The target was a YajG family lipoprotein from an unclassified Marinomonas: MYANNDVAASVKESVLKGLRDLGFTPDQGVMPAADLQIEITKMSYTTKVEALKTIATLDFELKTTLAAKGQTYKANYGSQKVREYGTMPYQQAIEDDMNDLASQTVNRLLSDPNIITLLK

The starting binder was an antibody Fv: VH: QVQLKESGPGLVAPSQSLSITCTVSGFKDDYYNVHWVRQPPGKGLEWLGMMTDESFKGYNSALKSRLSISKDNSKSQVFLKMNSLQTDDTAMYYCASNEDGGWQGMAYWGQGTSVTVSS VL: DIVMTQSPSSLAMSVGQKVTMNCKSSQSLYYSFIGKNYLAWYQQKPGQSPKLLIYFASDRESGVPDRFIGSGSGTDFTLTISSVEAEDLADYFCQQASSPPATFGGGTKVEIK

Predicted structure:
Amino acid sequence: MYANNDVAASVKESVLKGLRDLGFTPDQGVMPAADLQIEITKMSYTTKVEALKTIATLDFELKTTLAAKGQTYKANYGSQKVREYGTMPYQQAIEDDMNDLASQTVNRLLSDPNIITLLK
Amino acid sequence: QVQLKESGPGLVAPSQSLSITCTVSGFKDDYYNVHWVRQPPGKGLEWLGMMTDESFKGYNSALKSRLSISKDNSKSQVFLKMNSLQTDDTAMYYCASNEDGGWQGMAYWGQGTSVTVSS
Amino acid sequence: DIVMTQSPSSLAMSVGQKVTMNCKSSQSLYYSFIGKNYLAWYQQKPGQSPKLLIYFASDRESGVPDRFIGSGSGTDFTLTISSVEAEDLADYFCQQASSPPATFGGGTKVEIK
């Protein structure tokens, strides 16, 4: 599990990498064409123990504001994963699942046609 | 459990204006979007417009001069206004929304409200 | 505006038969940077609101049976019902979500004989 500051930096780098892969230049300029702000509004791991199993629910949510071309686009993106374990999972498995969920959520943002259209 | 419900006038005379309210619930905040879609009797779906907030709206280009969409976040309501109604504006009017970002299609739909334009 | 054209306008099939319907767009819906086609399919049963079946041309919405299969890329898309059931009596619409204004196809009416 990352600390909130570590996760925020990882999300920022994932978004910047995704934008570069899409052909944008997100680090450019004294006068940037767009202002993209992203807030992590949920990152949770909760468990419920039933009989001989543990049910884990992982949630990850981003709150996004994109200002470009005289418009302001606001959107939320979220992903959830539900897992069943016979015993409590190792810490690394929880971290891997949460990192995967964060990556899925960033990919939802980068796949939003309103984001892509406003940045072009 | 996201829910949308349309409320409209039912019967409207030609040349008058239409006002329809979409009341929403179950969204965690006001970052949701609403699309307006109409369906004439026995016909297909026609997208009218959408908004996320007052600074991000889009309209069907053929109807743009007659349409206005607005939002009151304190009441969780989105409004459609259409001017200069004609009989071919008779349709079922729906509001709809996406699960997130305006992307994976419109996952949530109201039940629709019927509008008849007749003299 | 991107024009969406569906065919056939109607068809009738017996339970258990394969149903195929087509949707064409006037512009490519494929975004190569994302590797996705911005196309959705909806089912509308009589007297009901539309229901999202498929997004990104081939991804099923949660709770949609796996007999509903979306395929295609670019400008040509297909919705297949691999073995139609009586409850699949509906109108089916495609929709592009790649650029404003969002536009729908004219629909395909599926009847069960």

Binder residues are marked HC (heavy chain) or LC (light chain) and numbered sequentially along each chain; unmarked residues belong to the target. The site combined a strand surface, including Glu61, Lys63 and Gln71 to Gly78, with a mostly helical surface around Leu22 and Asn107 to Leu118. The HC loops covered the strands and reached the helices, where the first LC loop also lay. All structures and effects on binding were computed predictions, not measurements. Each design was compared with the best so far, termed the template.

## Design 1

The substitution HC Gly101→Ser altered a CDR-H3 residue whose backbone hydrogen-bonded to that of Asn76. Predicted affinity fell. Serine kept that bond and added contacts from Ala75 to Tyr77, but HC Lys28 and HC Asp29 lost contacts with Asn76, suggesting that the added side chain displaced CDR-H1.

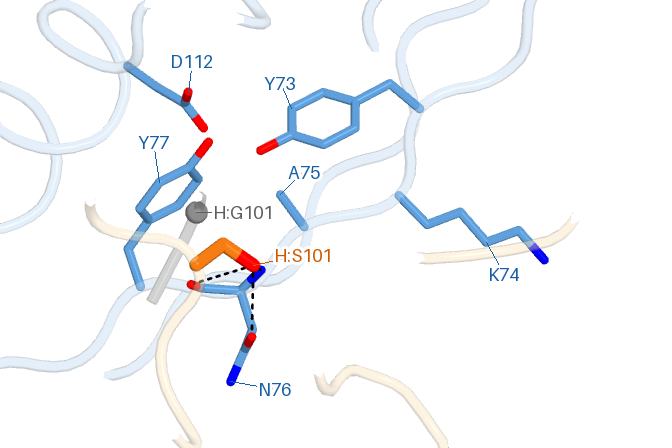
HC Gly101→Ser beside Ala75, Asn76 and Tyr77, with the old residue gray, the new orange and the target blue. Here and below, any dashes link polar atoms that lie close in one sampled model; the text counts only contacts that most of the models share.

## Design 2

HC Tyr31→Ile was combined with LC Phe33→Ile and LC Ile34→Lys. The tyrosine had rested against Lys63 and Lys74 to Asn76 and hydrogen-bonded to Thr65; the LC residues had touched Leu22 and Ser111, respectively.

This design outperformed the start in silico and became the template. HC Ile31 preserved the packing without the hydrogen bond, LC Ile33 met Gly18 and Leu22, and LC Lys34 lay against Asn107. Salt bridges to Lys63 and Lys74 disappeared. A better fit on the helices may have compensated, although no substitution was tested alone.

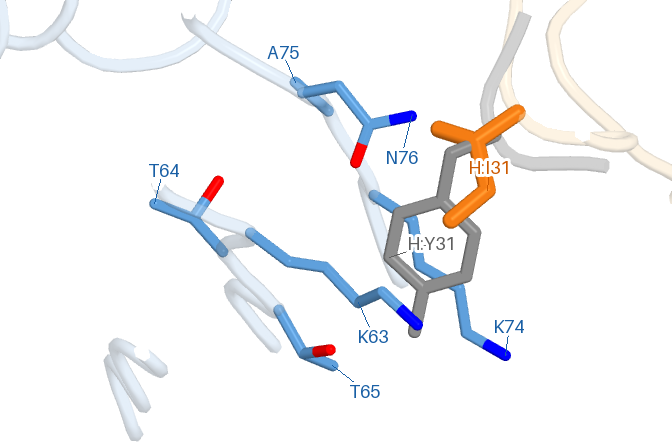
HC Tyr31→Ile near Lys63, Thr65 and Lys74 to Asn76.

## Design 3

LC Phe56→Gln replaced a CDR-L2 ring that only grazed Ser111. The result was far inferior by the score, and glutamine could not be placed reliably. So slight a contact does not explain the loss; the ring may have supported neighbouring loops.

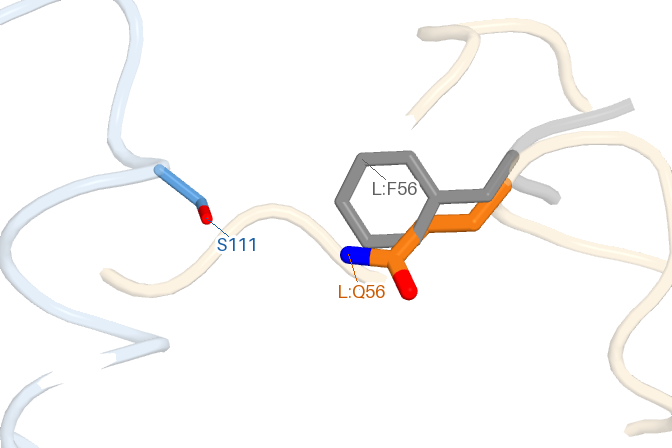
LC Phe56→Gln near Ser111.

## Design 4

HC Asp100→Gly removed a CDR-H3 side chain at a position that contacted Asn76, hydrogen-bonded to the Gly78 backbone and formed a salt bridge with Arg108. The design underperformed in silico. Glycine merely brushed Asn76, and the lost polar interactions were the likely cost.

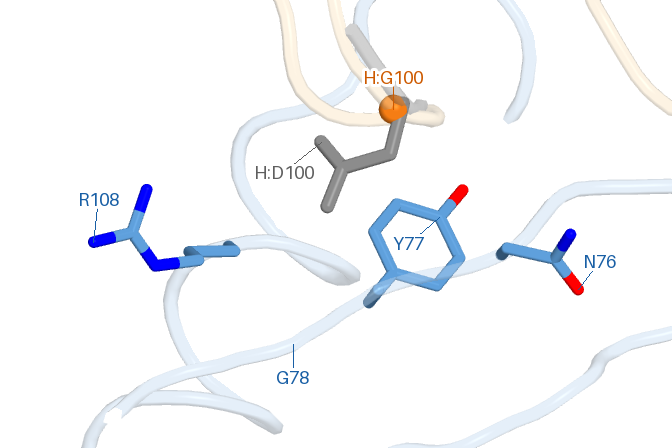
HC Asp100→Gly beside Asn76, Gly78 and Arg108.

## Design 5

HC Gly102→Arg put a long cation where CDR-H3 had lightly touched Asn76, Tyr77 and Arg108. Predicted affinity fell sharply, leaving no dependable binding geometry. Crowding, repulsion from Arg108 or lost backbone freedom could each have contributed.

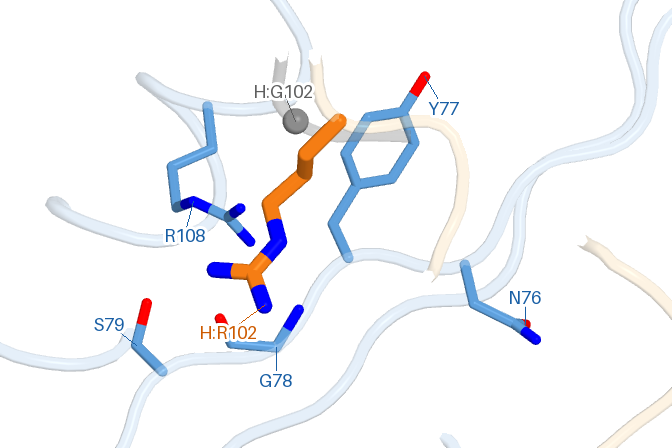
HC Gly102→Arg overlaid on the template pose, near Asn76, Tyr77 and Arg108.

## Design 6

HC Thr52→Leu and HC Lys57→Arg accompanied LC Tyr38→Lys. In CDR-H2, the threonine had skimmed Tyr73 and Lys74, and the lysine Gln71. The CDR-L1 tyrosine had lain against Ser111 and Pro113, hydrogen-bonding to the Ser111 backbone. The combination was much inferior by the score, and its pose was uncertain. Loss of the tyrosine was a plausible cause, but could not be separated from the other changes.

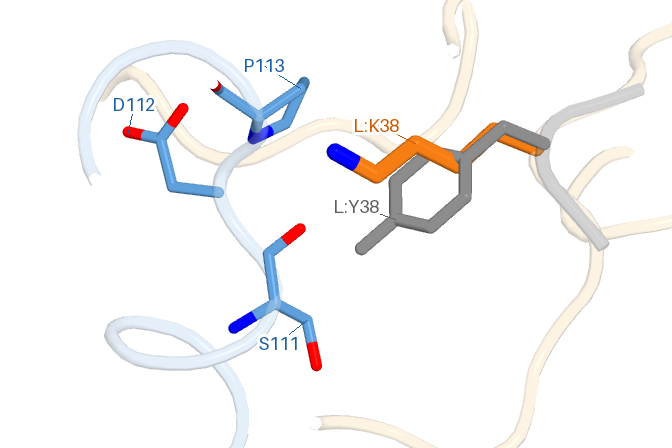
LC Tyr38→Lys overlaid on the template pose, beside Ser111 to Pro113.

## Design 7

LC Tyr31→Arg exchanged a CDR-L1 ring resting on Ile116 for a charged side chain. In silico, it underperformed by a wide margin. Arginine made only glancing contact with Pro113, Ile116 and Thr117, probably covering this largely nonpolar patch less well.

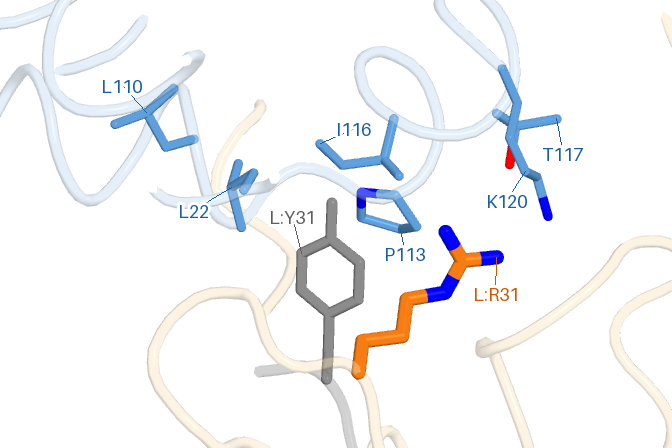
LC Tyr31→Arg near Pro113, Ile116 and Thr117.

## Design 8

HC Phe56→Glu, LC Ser32→Glu and LC Lys34→Gln were made together. The CDR-H2 phenylalanine had nestled among Gln71, Tyr73, Asn114 and Leu118; the serine had no consistent partner, and the lysine touched Asn107. Predicted affinity dropped steeply, with no reliable pose. Placing a carboxylate between strand and helix was probably costly, though the LC changes may also have mattered.

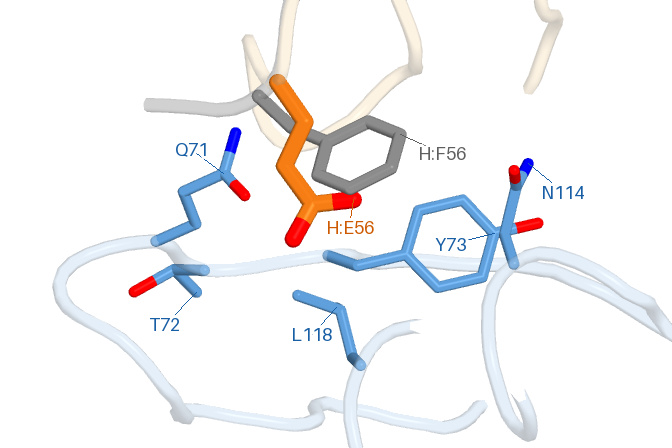
HC Phe56→Glu overlaid on the template pose, among Gln71, Tyr73, Asn114 and Leu118.

## Design 9

HC Gly101→Ser recurred, now with LC Ser32→Arg and LC Ile33→Glu. The glycine had bonded to the Asn76 backbone, the LC serine lacked a steady contact, and the isoleucine touched Gly18 and Leu22. The design proved far inferior by the score and could not be positioned with confidence. A charge beside Leu22 may have compounded the penalty seen in Design 1.

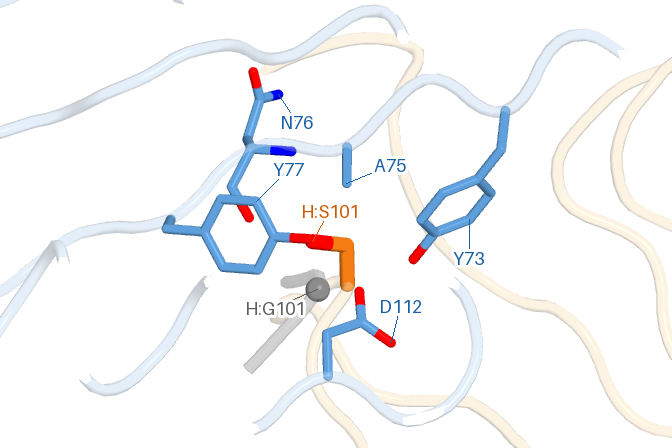
HC Gly101→Ser overlaid on the template pose, beside Ala75 to Tyr77.

## Design 10

HC Asp100→Ile, LC Ser32→Asn and LC Tyr38→Phe changed, respectively, the partner of Arg108, an unengaged serine and the residue bonded to the Ser111 backbone. Together they greatly underperformed in silico. The new contacts were uncertain, but removing both the carboxylate and the phenolic hydroxyl presumably sacrificed polar anchoring.

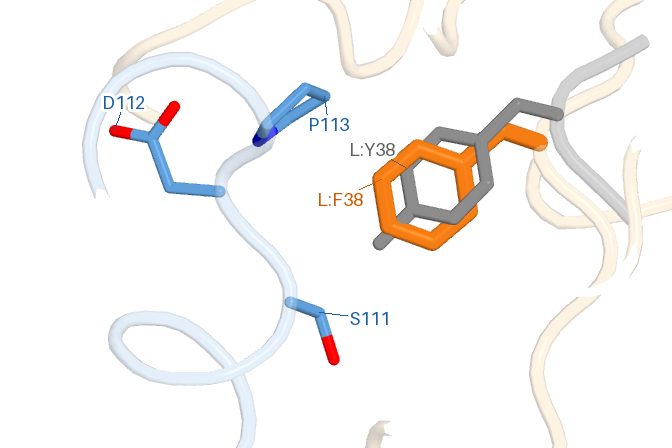
LC Tyr38→Phe beside Ser111 to Pro113.

## Design 11

HC Lys57→Gln neutralised a residue in marginal contact with Gln71. A large fall in predicted affinity followed, and the model found no convincing pose. The contacts do not account for this result.

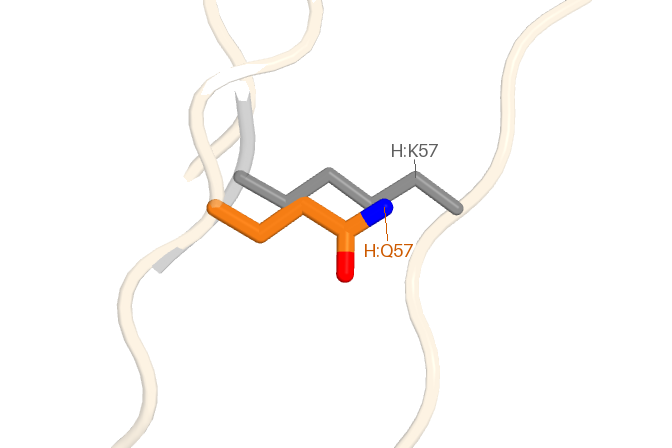
HC Lys57→Gln overlaid on the template pose, with no target residue close enough to draw.

## Design 12

HC Lys28→Val and HC Asn33→Trp, both in CDR-H1, were joined by LC Tyr38→Lys. The original lysine had paired with Glu61, the asparagine had grazed Tyr73 and Asn114, and the tyrosine had engaged Ser111 and Pro113. By the score, the design was greatly inferior, and its placement remained unresolved. Lost polar contacts or tryptophan's bulk might have been responsible.

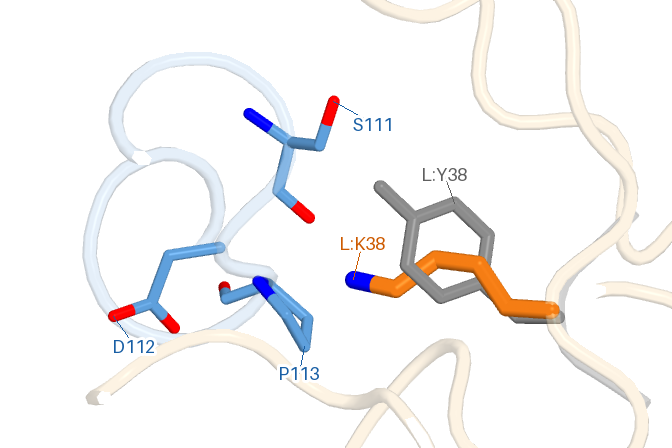
LC Tyr38→Lys overlaid on the template pose, near Ser111, Asp112 and Pro113.

## Design 13

HC Asp100→Ser placed a small hydroxyl group where aspartate had engaged Asn76, Gly78 and Arg108. Predicted affinity fell substantially. Like glycine, serine retained only a faint contact with Asn76, implying that polarity could not replace the charge. The contacts do not show why serine fared worse than glycine.

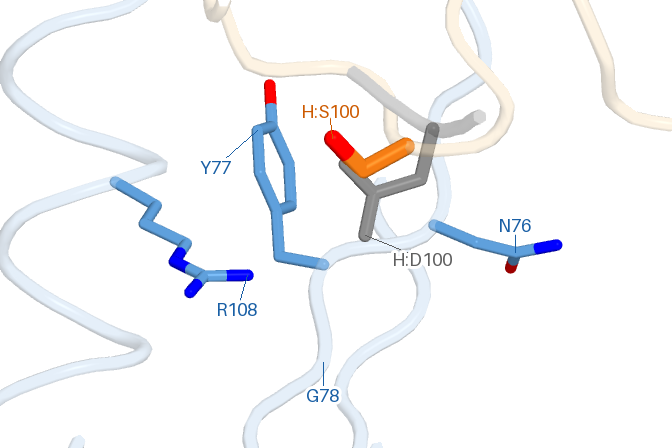
HC Asp100→Ser beside Asn76, Gly78 and Arg108.

## Design 14

HC Lys28→Phe replaced the side chain that lay along Glu61 and formed a salt bridge with it. The variant underperformed severely in silico and gave no trustworthy pose. A ring cannot complement the carboxylate's charge, which probably explained the loss.

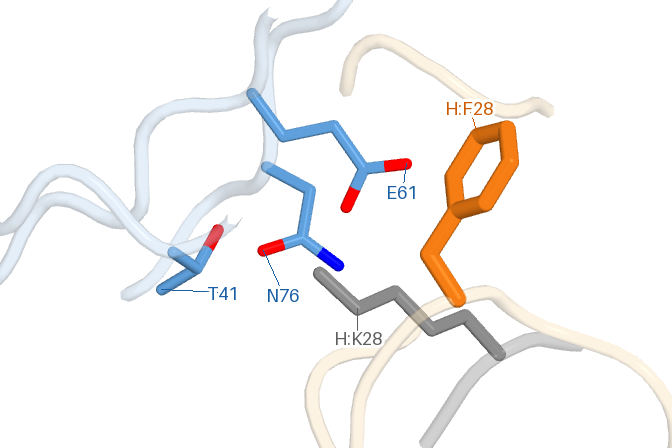
HC Lys28→Phe near Thr41, Glu61 and Asn76.

## Design 15

HC Asp29→Tyr altered a CDR-H1 residue that hydrogen-bonded to Asn76. Predicted affinity rose, and this design became the template. Tyrosine hydrogen-bonded to Glu61 and lay across Glu61 and Asn76, while HC Ile31 kept only its packing against Lys74. Exchanging a negative charge near Glu61 for a hydrogen-bond donor with a broad ring likely suited the strand surface.

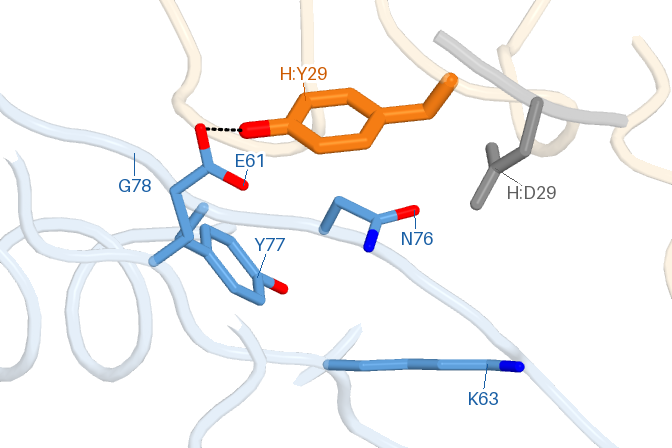
HC Asp29→Tyr beside Glu61, Lys63 and Asn76.

## Design 16

HC Tyr29→Ser, HC Ile31→Asp and HC Gly101→Gln changed the ring over Glu61 and Asn76, the contact with Lys74 and the backbone partner of Asn76. The design was far inferior by the score, with no well-defined pose. Reduced packing in CDR-H1 and crowding in CDR-H3 were both possible causes.

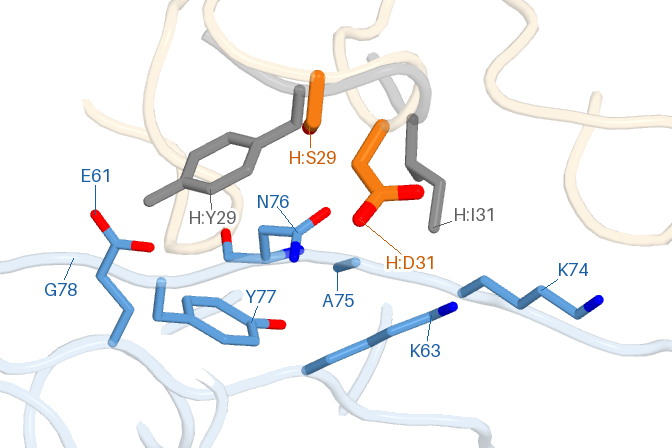
HC Tyr29→Ser and HC Ile31→Asp overlaid on the template pose, near Glu61, Lys63, Lys74 and Asn76.

## The resulting interface

Design 15 was the best overall, carrying HC Asp29→Tyr, HC Tyr31→Ile, LC Phe33→Ile and LC Ile34→Lys: VH: QVQLKESGPGLVAPSQSLSITCTVSGFKYDIYNVHWVRQPPGKGLEWLGMMTDESFKGYNSALKSRLSISKDNSKSQVFLKMNSLQTDDTAMYYCASNEDGGWQGMAYWGQGTSVTVSS VL: DIVMTQSPSSLAMSVGQKVTMNCKSSQSLYYSIKGKNYLAWYQQKPGQSPKLLIYFASDRESGVPDRFIGSGSGTDFTLTISSVEAEDLADYFCQQASSPPATFGGGTKVEIK

It exceeded the start in predicted affinity, and its interface was modelled with moderate confidence.

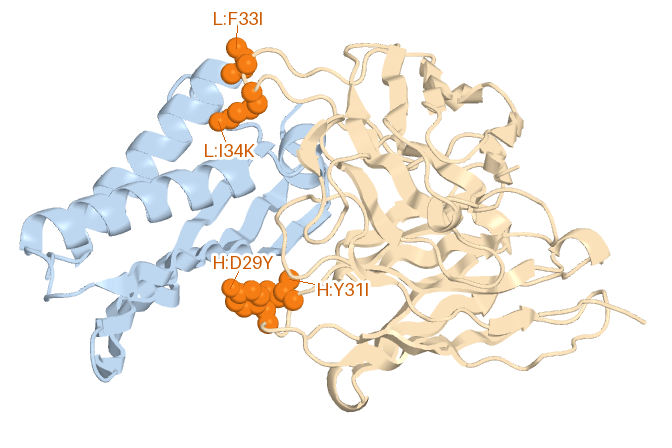
The final complex, with the target pale blue, the binder pale orange and side chains that differ from the start as orange spheres.

On the strands, the predictions favored a cation at HC 28 for Glu61, tyrosine at HC 29 across Glu61 and Asn76, and glycines at HC 101 and HC 102. Toward the helices, they favored a carboxylate at HC 100 for Arg108 and an aromatic ring at LC 31 over Ile116. Evidence from combined substitutions, and therefore weaker, supported phenylalanine at HC 56 between Tyr73 and Leu118, tyrosine at LC 38 against Ser111, isoleucines at HC 31 and LC 33, and lysine at LC 34, which ultimately hydrogen-bonded to Asn107.

The predictions argued against neutralising the partners of Glu61 and Arg108, enlarging the CDR-H3 glycines at the interface, or putting charges on the nonpolar patches. They also favored retaining HC Lys57 and LC Phe56, where replacement by glutamine was costly despite their scant contact with the target.